# Side-chain swaps in a nanobody designed against a PqqD family protein

Target, a PqqD family protein from an unclassified Anderseniella: MSQQNIKSDSILIRTSQLPAAELGPDDTVLLDAERGVYYGLEGPARQIWEKLGEETTLDDICNSLIKEYDVERAQCESDTRAFLGELIENGLVKVR

Starting nanobody, numbered sequentially along the chain: QVQLQESGGGLVQAGGSLRLSCAASGGTFSRLIFGWFRQAPGKEREFVAASVSDGSPTYYADSVRGRFTISRDNAKNTVYLEMNSLKPEDTAVYYCAAGDLPRGYVSPRLEFEFWGQGTQVTVSS

Predicted starting complex, target first:
Amino acid sequence: MSQQNIKSDSILIRTSQLPAAELGPDDTVLLDAERGVYYGLEGPARQIWEKLGEETTLDDICNSLIKEYDVERAQCESDTRAFLGELIENGLVKVR
Amino acid sequence: QVQLQESGGGLVQAGGSLRLSCAASGGTFSRLIFGWFRQAPGKEREFVAASVSDGSPTYYADSVRGRFTISRDNAKNTVYLEMNSLKPEDTAVYYCAAGDLPRGYVSPRLEFEFWGQGTQVTVSS
């Protein structure tokens, strides 16, 4: 499933319980040790990852982000869709 | 360009202890994530331990938890793997690996980009 197929109302949730290390107030690293990779979650990315702990949608994620960050809705949707696509491609998030 | 050099491998009897060292140069030590990996003949490389940053929790594979300890010495730009209660199944080439910590990137996926040549650990029964 590619990120270009994520609709604003698609149901999204995390599939992984990777170890997480907090580097600072808004910075987290997820360690995927068996694959020799890790994922940086800073600022909005960390908040997105936290919301994915329960079922959510792109629309709900962006509603939450624009309340906290000074970003245009279209840019928020574009960046979030790209980020979710990365997570889906790596098996960390699924579309229900 | 980060360069990593492992040392401290050798032959040790089961139940024994060994400390591996990984000297890092060519980067900013505090801005690197470090990991130890190992590869036995005929097997895929497997994760052993990771230190994400100074002061953060360390992580271990289940097979070594409680026996191995990863640590850093910032003054020497060196990462250690203290190995206790060694078993024959710990026999492998041990690799030190490092990668950059995230710095405001949108794309979250990073790899351990820098690798040492490896040091052999052999545990005899």

All structures and effects on binding described here were computed, and should be read as plausible estimates rather than measurements.

Candidate 1. Swapping the nanobody's tyrosine 105 to tryptophan raised predicted affinity. Tyr105, in the CDR3 loop, had made no steady contact, whereas the tryptophan lay against target Pro44, Ala45, Ile48, Asp79, Thr80 and Phe83. Nanobody Val106 also gained contact with target Asp79. The larger ring probably covered this mostly nonpolar, helical patch more effectively. This candidate became the working design.

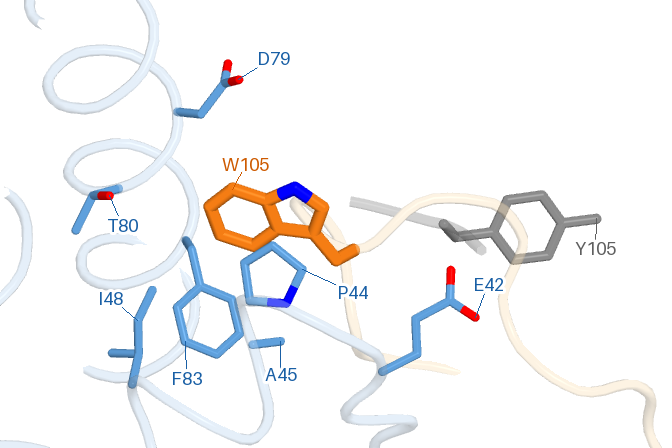
Tyrosine 105 (gray) to tryptophan (orange), with target residues in blue, including Pro44, Ile48 and Phe83. Here and below, any dashes link polar atoms that lie close in one sampled model; some don't hold up in repeat predictions, and the text doesn't count them.

Candidate 2. Valine 52 to glutamate, tryptophan 105 to tyrosine and arginine 109 to lysine together scored far below the working design. No reliable complex was predicted. The swaps put a charge where CDR2 had met target Ala21, Leu23 and Val29, removed the newly gained tryptophan, and altered the side chain resting on target Val37 and Tyr39. Their effects could not be separated, and none was kept.

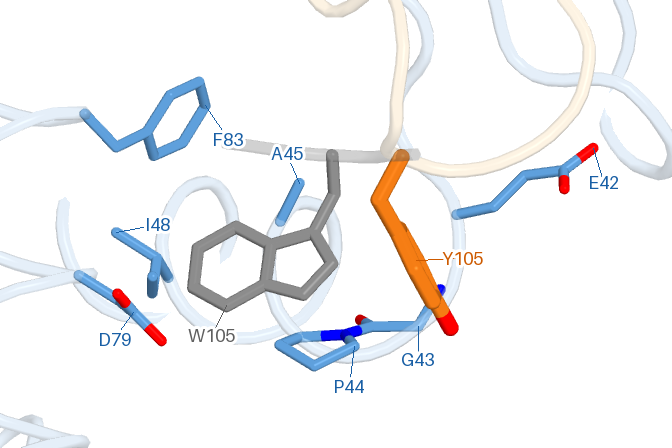
Tryptophan 105 to tyrosine, with target Pro44, Ala45, Ile48 and Phe83.

Candidate 3. With phenylalanine 112 changed to leucine, predicted affinity fell sharply, and the swap was dropped. The CDR3 phenylalanine had rested on target Gly36 and Tyr38, but the leucine variant could not be placed with confidence. A flat ring may have suited the exposed glycine backbone and nearby tyrosine better than a branched aliphatic chain.

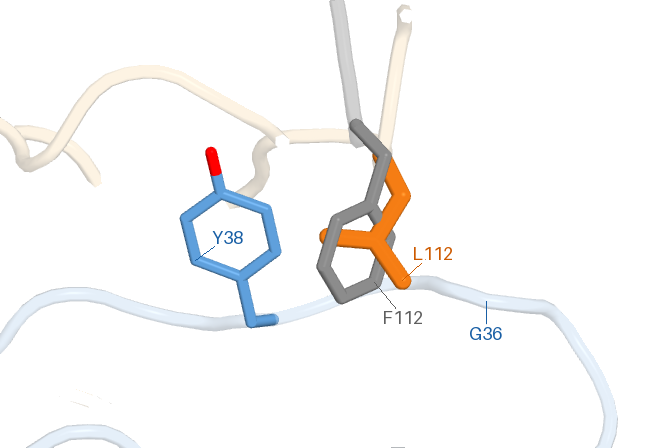
Phenylalanine 112 to leucine, with target Gly36 and Tyr38.

Candidate 4. Serine 107 to tyrosine was predicted to bind much worse and was not retained. The serine, in CDR3, had only grazed target Glu86, so little direct contact was at stake, yet the binding mode became uncertain. The contacts did not explain this, although a long aromatic side chain might have disturbed the loop.

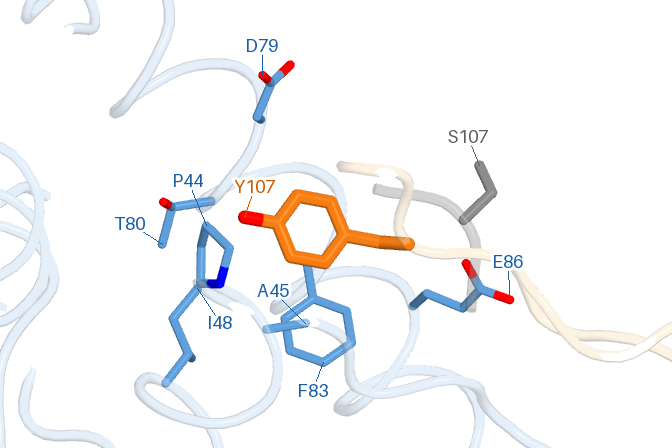
Serine 107 to tyrosine, with target Asp79, Phe83 and Glu86.

Candidate 5. Combining isoleucine 33 to glutamine, tyrosine 59 to phenylalanine and proline 108 to tryptophan was expected to reduce affinity greatly. Ile33, in CDR1, had touched target Tyr38, and Tyr59, in CDR2, had hydrogen-bonded to the target backbone. Pro108, in CDR3, had fitted against target Tyr39, Phe83 and Glu86 while sharing a backbone hydrogen bond with Gly40. With all three sites altered, no dependable pose emerged, and the set was discarded.

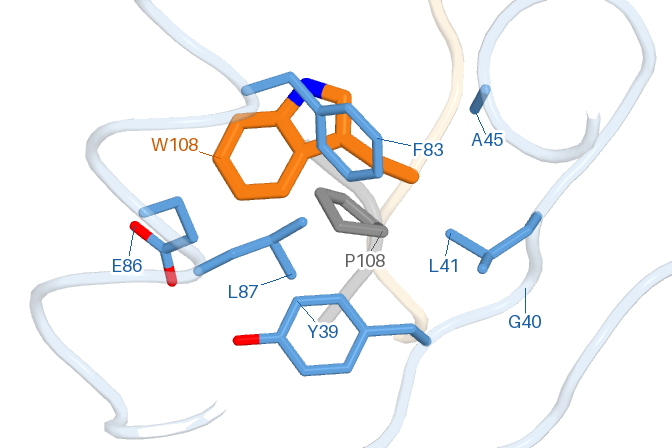
Proline 108 to tryptophan, with target Tyr39, Gly40, Phe83 and Glu86.

Candidate 6. Predicted affinity fell steeply when arginine 109 was changed to isoleucine. The arginine had lain across target Val37 and Tyr39, and without it the nanobody had no convincing placement. Its long chain and polar tip may have suited this surface in a way that a short, branched hydrophobe could not. Arg109 stayed.

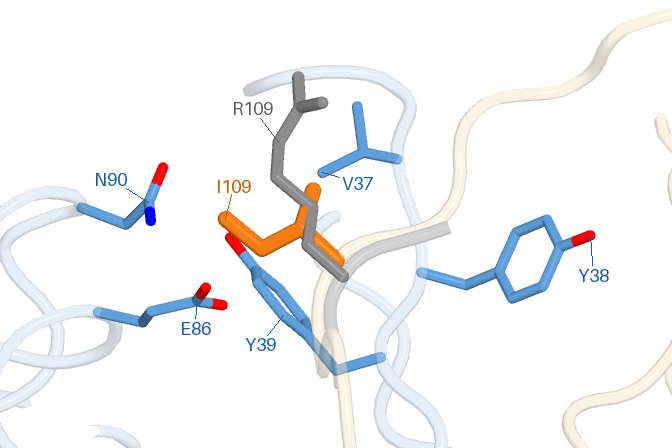
Arginine 109 to isoleucine, with target Val37, Tyr39 and Asn90.

Candidate 7. Tyrosine 59 to phenylalanine, this time alone, scored below the working design. The ring still covered target Pro19, Ala21 and Leu31 and also touched Ala20, but the hydrogen bonds to the backbone of Ala20 and Ala21 disappeared. Nanobody Val106 also lost contact with target Asp79. Keeping a bulky ring against the backbone without a hydroxyl to bond with it may have been unfavorable, and the tyrosine was retained.

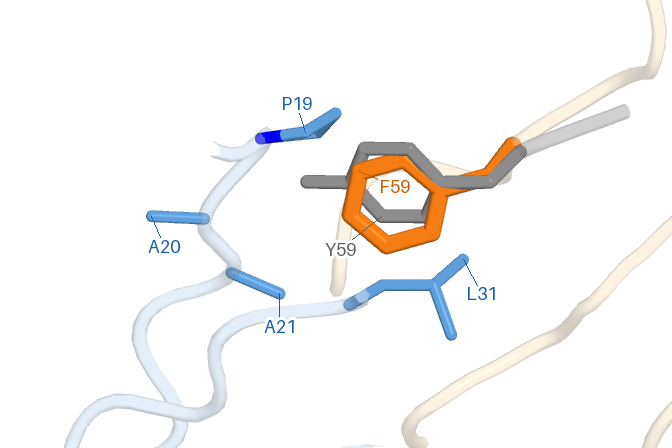
Tyrosine 59 to phenylalanine, with target Pro19, Ala20, Ala21 and Leu31.

Candidate 8. Serine 107 to histidine was expected to enhance affinity. Where the serine had scarcely reached target Glu86, the histidine formed a hydrogen bond with it. The imidazole probably offered a donor at a suitable distance from the carboxylate, in a more compact form than the tyrosine tried earlier. His107 entered the working design.

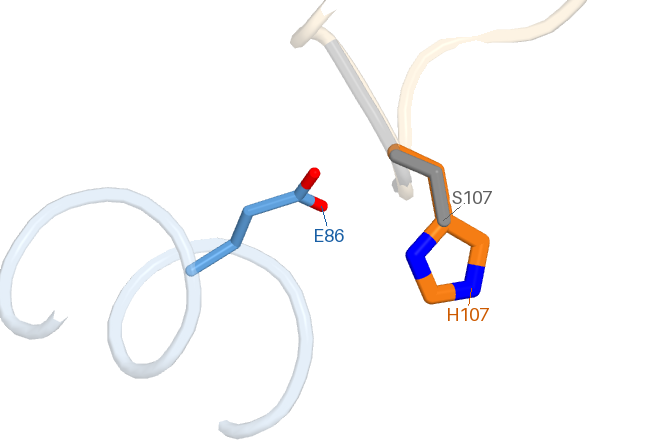
Serine 107 to histidine, with target Glu86.

Candidate 9. A candidate carrying aspartate 54 to glutamate, glycine 55 to aspartate and leucine 110 to histidine was predicted to bind better. The two CDR2 positions had no steady target contact before or after, and His110 in CDR3 preserved the leucine's packing and backbone hydrogen bond with target Tyr38. Elsewhere, nanobody Phe47 reached target Glu34, nanobody Pro102 met target Tyr38, and the backbone of nanobody Arg109 bonded to target Glu86. The gain may therefore have been indirect and could not be assigned to one swap. All three were carried forward.

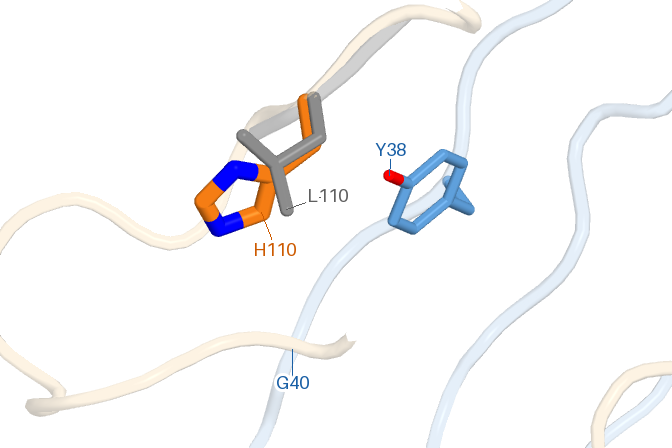
Leucine 110 to histidine, with target Tyr38 and Gly40.

Candidate 10. Predicted affinity rose with leucine 101 to isoleucine, glycine 104 to lysine and phenylalanine 112 to tyrosine, all in CDR3. Ile101 settled against target Leu23 and Gly40, whereas the leucine had only brushed Leu23. Lys104 lost the glycine's backbone hydrogen bond to target Glu42, and Tyr112 kept a ring on target Gly36 and Tyr38 but lost a backbone bond to Gly36. Nanobody Pro102 also drew away from target Tyr38 and Gly40. In CDR1, however, Arg31 gained contact with target Leu23 and a salt bridge to Asp27, and Ile33 reached target Val29. These gains apparently outweighed the losses, and the three swaps joined the working design as a group.

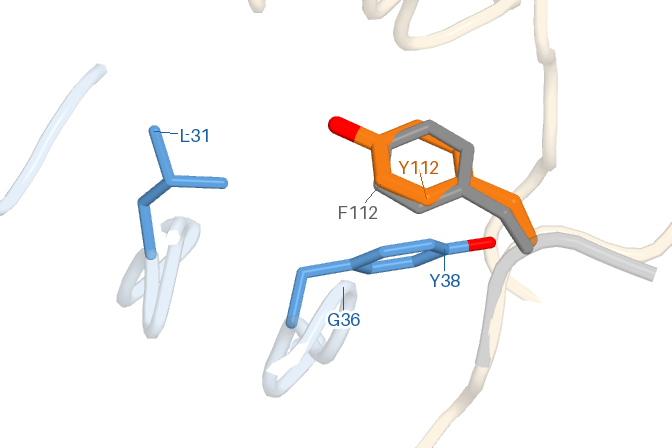
Phenylalanine 112 to tyrosine, with target Leu31, Gly36 and Tyr38.

Candidate 11. Tryptophan 105 to tyrosine, valine 106 to leucine and histidine 107 to glycine jointly gave a large fall in predicted affinity. This stretch of CDR3 had gripped the target's helices, with Trp105 on the patch around target Ile48 and Phe83, Val106 on Asp79 and Ala82, and His107 bonded to Glu86. Undoing two earlier gains plausibly contributed to the absence of a reliable pose. The working design was unchanged.

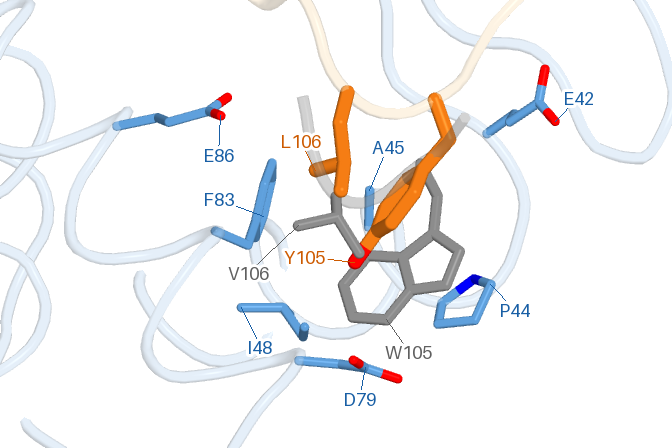
Tryptophan 105 to tyrosine and valine 106 to leucine, with target Pro44, Ile48, Asp79 and Phe83.

Candidate 12. Changing isoleucine 33 to leucine was predicted to weaken binding greatly. The isoleucine had spanned target Leu23, Val29 and Tyr38, but the leucine reached only Tyr38. Nanobody Arg31 lost target Leu23 and Asp27, and nanobody Ser53 lost its bond to the backbone of target Glu22. Nanobody Trp105 now touched target Val29, Tyr38 and Gly40, suggesting a rearranged interface. Since leucine and isoleucine are isomers, shape probably mattered more than hydrophobicity, and Ile33 was kept.

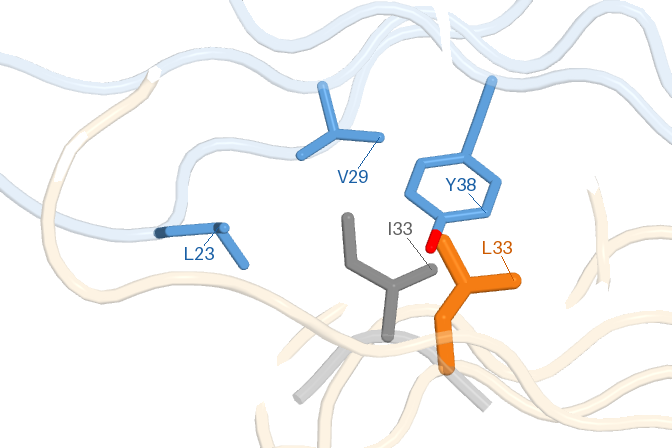
Isoleucine 33 to leucine, with target Leu23, Val29 and Tyr38.

Candidate 13. The combination of glycine 99 to proline, proline 108 to tyrosine and glutamate 111 to arginine scored far below the working design and was set aside. Gly99 and Glu111 had been marginal contacts around target Tyr38, while Pro108 had been closely fitted beside target Gly40. The resulting pose was uncertain. Moving a proline changes the backbone shapes open to a loop, so CDR3 may have lost its binding conformation.

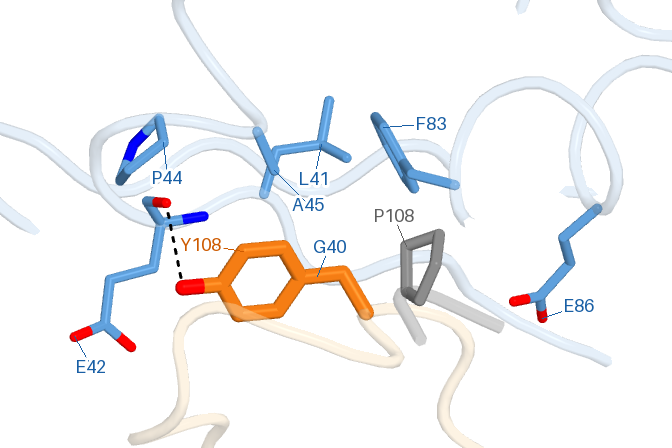
Proline 108 to tyrosine, with target Gly40, Phe83 and Glu86.

Candidate 14. Arginine 31 to leucine, lysine 104 to arginine and arginine 109 to serine were together expected to reduce affinity markedly. Lys104 had hardly touched target Glu42, but both original arginines had been well engaged. Arg31 had bonded to target Asp27 and the Leu23 backbone, and Arg109 had lain along target Val37, Tyr39 and Glu86 while bonding to Asn90. Losing these long polar side chains may explain why no trustworthy complex was obtained. The swaps were not adopted.

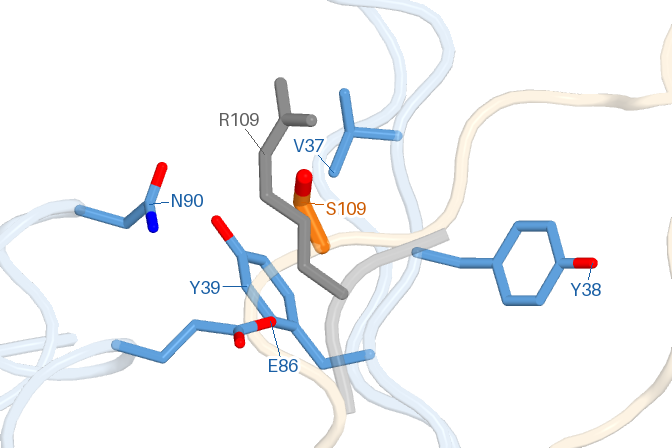
Arginine 109 to serine, laid onto the earlier design's pose, with target Val37, Tyr39, Glu86 and Asn90.

Candidate 15. With tyrosine 59 to glycine, glycine 99 to arginine and histidine 107 to arginine, the nanobody was predicted to bind far worse. The swaps removed the ring from target Pro19, Ala21 and Leu31, added bulk near target Tyr38 and replaced the hydrogen-bond partner of target Glu86. No pose was well supported, so the cause remained unresolved, and the working design stood.

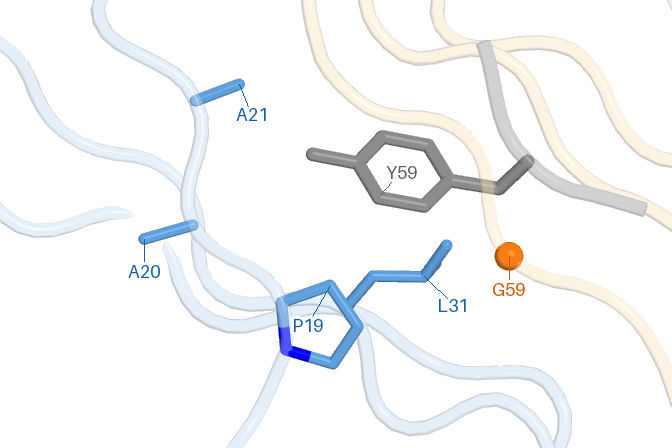
Tyrosine 59 to glycine, with target Pro19, Ala20, Ala21 and Leu31.

Candidate 16. Predicted affinity dropped substantially with arginine 103 to asparagine, proline 108 to tyrosine and arginine 109 to tyrosine. Tyr108 added contacts with target Leu41 and Leu87 and hydrogen bonds to Asn90 and the Glu86 backbone. However, Asn103 lacked the CDR3 arginine's salt bridges to target Asp27 and Glu42, and Tyr109 lost the bonds to target Glu86 and Asn90. Nanobody Arg31 and Ile33 also lost contacts, including the other salt bridge to target Asp27. Extra packing apparently did not repay the lost charge pairing, and the set was rejected.

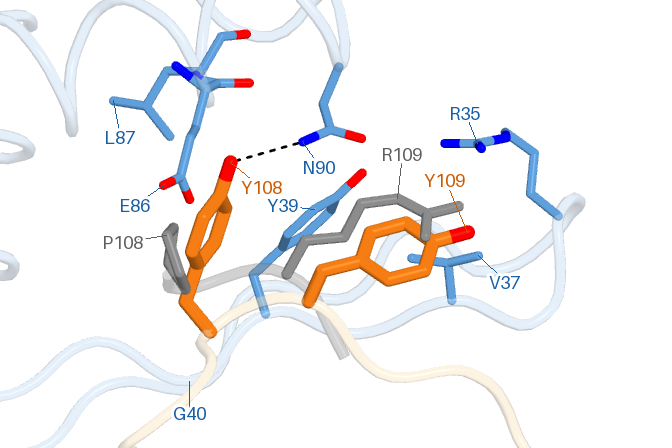
Proline 108 and arginine 109 each to tyrosine, with target Tyr39, Glu86, Leu87 and Asn90.

Candidate 17. Isoleucine 33 to phenylalanine, proline 108 to tryptophan and histidine 110 to methionine scored far below the working design, which was retained. Ile33 and His110 had both rested on target Tyr38, and Pro108 and His110 had made backbone bonds to target Gly40 and Tyr38, respectively. The variant could not be positioned reliably, perhaps because two large rings crowded closely fitted sites.

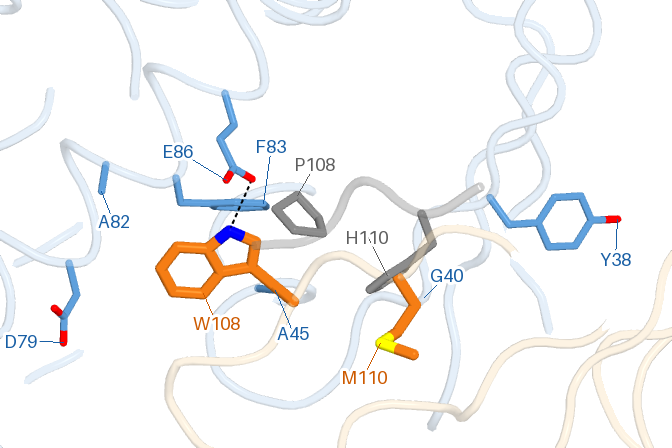
Proline 108 to tryptophan and histidine 110 to methionine, with target Tyr38, Gly40 and Phe83.

Candidate 18. Tyrosine 59 to alanine left predicted affinity about the same and was not carried forward. The alanine touched only target Leu31, giving up Pro19, Ala21 and the bond to the Ala20 backbone. Nanobody Phe47, Ala50 and Val52 gained contacts with target Gly36, Leu31 and Leu23, respectively, while nanobody Ser53 and Pro108 lost some of theirs. The tyrosine was thus dispensable in the model. A small side chain may have allowed compensating adjustments that the phenylalanine tried earlier did not.

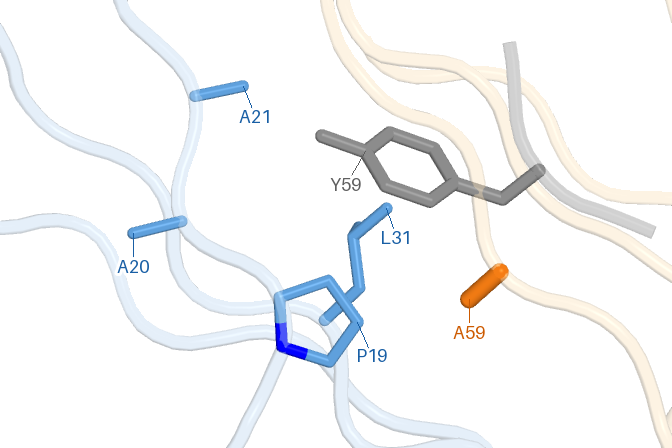
Tyrosine 59 to alanine, with target Pro19, Ala20, Ala21 and Leu31.

Candidate 19. Isoleucine 33 to valine, aspartate 100 to arginine and valine 106 to leucine were predicted to reduce affinity considerably. Val33 no longer reached target Leu23, while Arg100 kept the backbone bond to target Tyr38. Leu106 moved onto target Pro44, Ala45, Ile48 and Phe83, the patch used by nanobody Trp105. The tryptophan lost target Glu42 and Ala45, touching Tyr69 and bonding to Asp79 instead. Competition for this patch may have contributed, although no swap was isolated and none was kept.

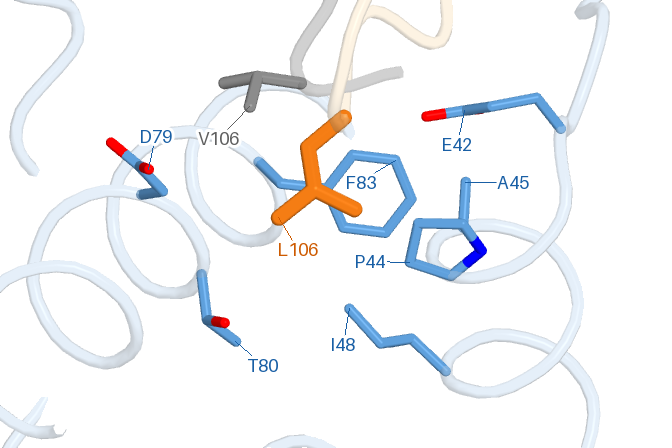
Valine 106 to leucine, with target Pro44, Ala45, Ile48 and Phe83.

Candidate 10 was the best design overall. It combined the swaps from candidates 1, 8, 9 and 10, had a confidently modelled interface and was predicted to bind far better than the starting nanobody.

Final sequence: QVQLQESGGGLVQAGGSLRLSCAASGGTFSRLIFGWFRQAPGKEREFVAASVSEDSPTYYADSVRGRFTISRDNAKNTVYLEMNSLKPEDTAVYYCAAGDIPRKWVHPRHEYEFWGQGTQVTVSS

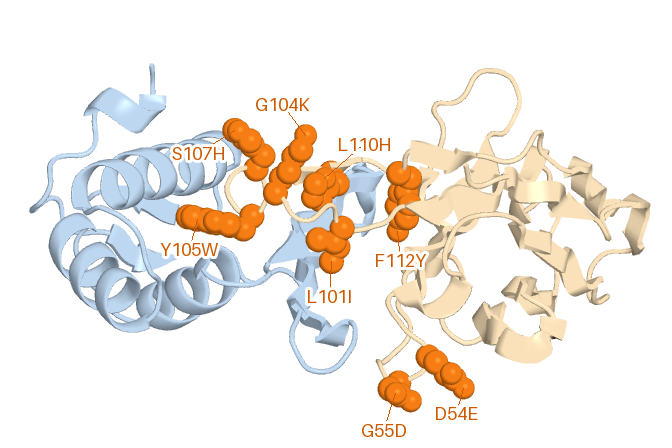
The final complex, with the target in pale blue, the nanobody in pale orange and side chains that differed from the start as orange spheres.

Against this target, the predictions favored a CDR3 that bonded through its backbone to target Tyr38 and Gly40 while reaching across to the helices. The clearest individual gains came from tryptophan at nanobody position 105, on the patch formed by target Pro44, Ala45, Ile48 and Phe83, and from histidine at 107, bonded to target Glu86. Other single swaps supported isoleucine at 33, over target Leu23, Val29 and Tyr38, arginine at 109, along target Val37 and Tyr39, and an aromatic ring at 112, on target Gly36 and Tyr38. Evidence from combined swaps, and so less certain, favored a compact valine at 106, proline at 108, and arginines at 31 and 103 facing the acidic target residues Asp27 and Glu42. Position 59 accepted either tyrosine or alanine.

The predictions disfavored leucine at 33 or 112, isoleucine at 109, tyrosine at 107 and phenylalanine at 59. Every candidate with a large aromatic residue at 108 also had much lower predicted affinity, though always alongside other swaps. Overall, the modelled interface rewarded closely matched shapes and well-placed polar groups more than added bulk or hydrophobicity alone.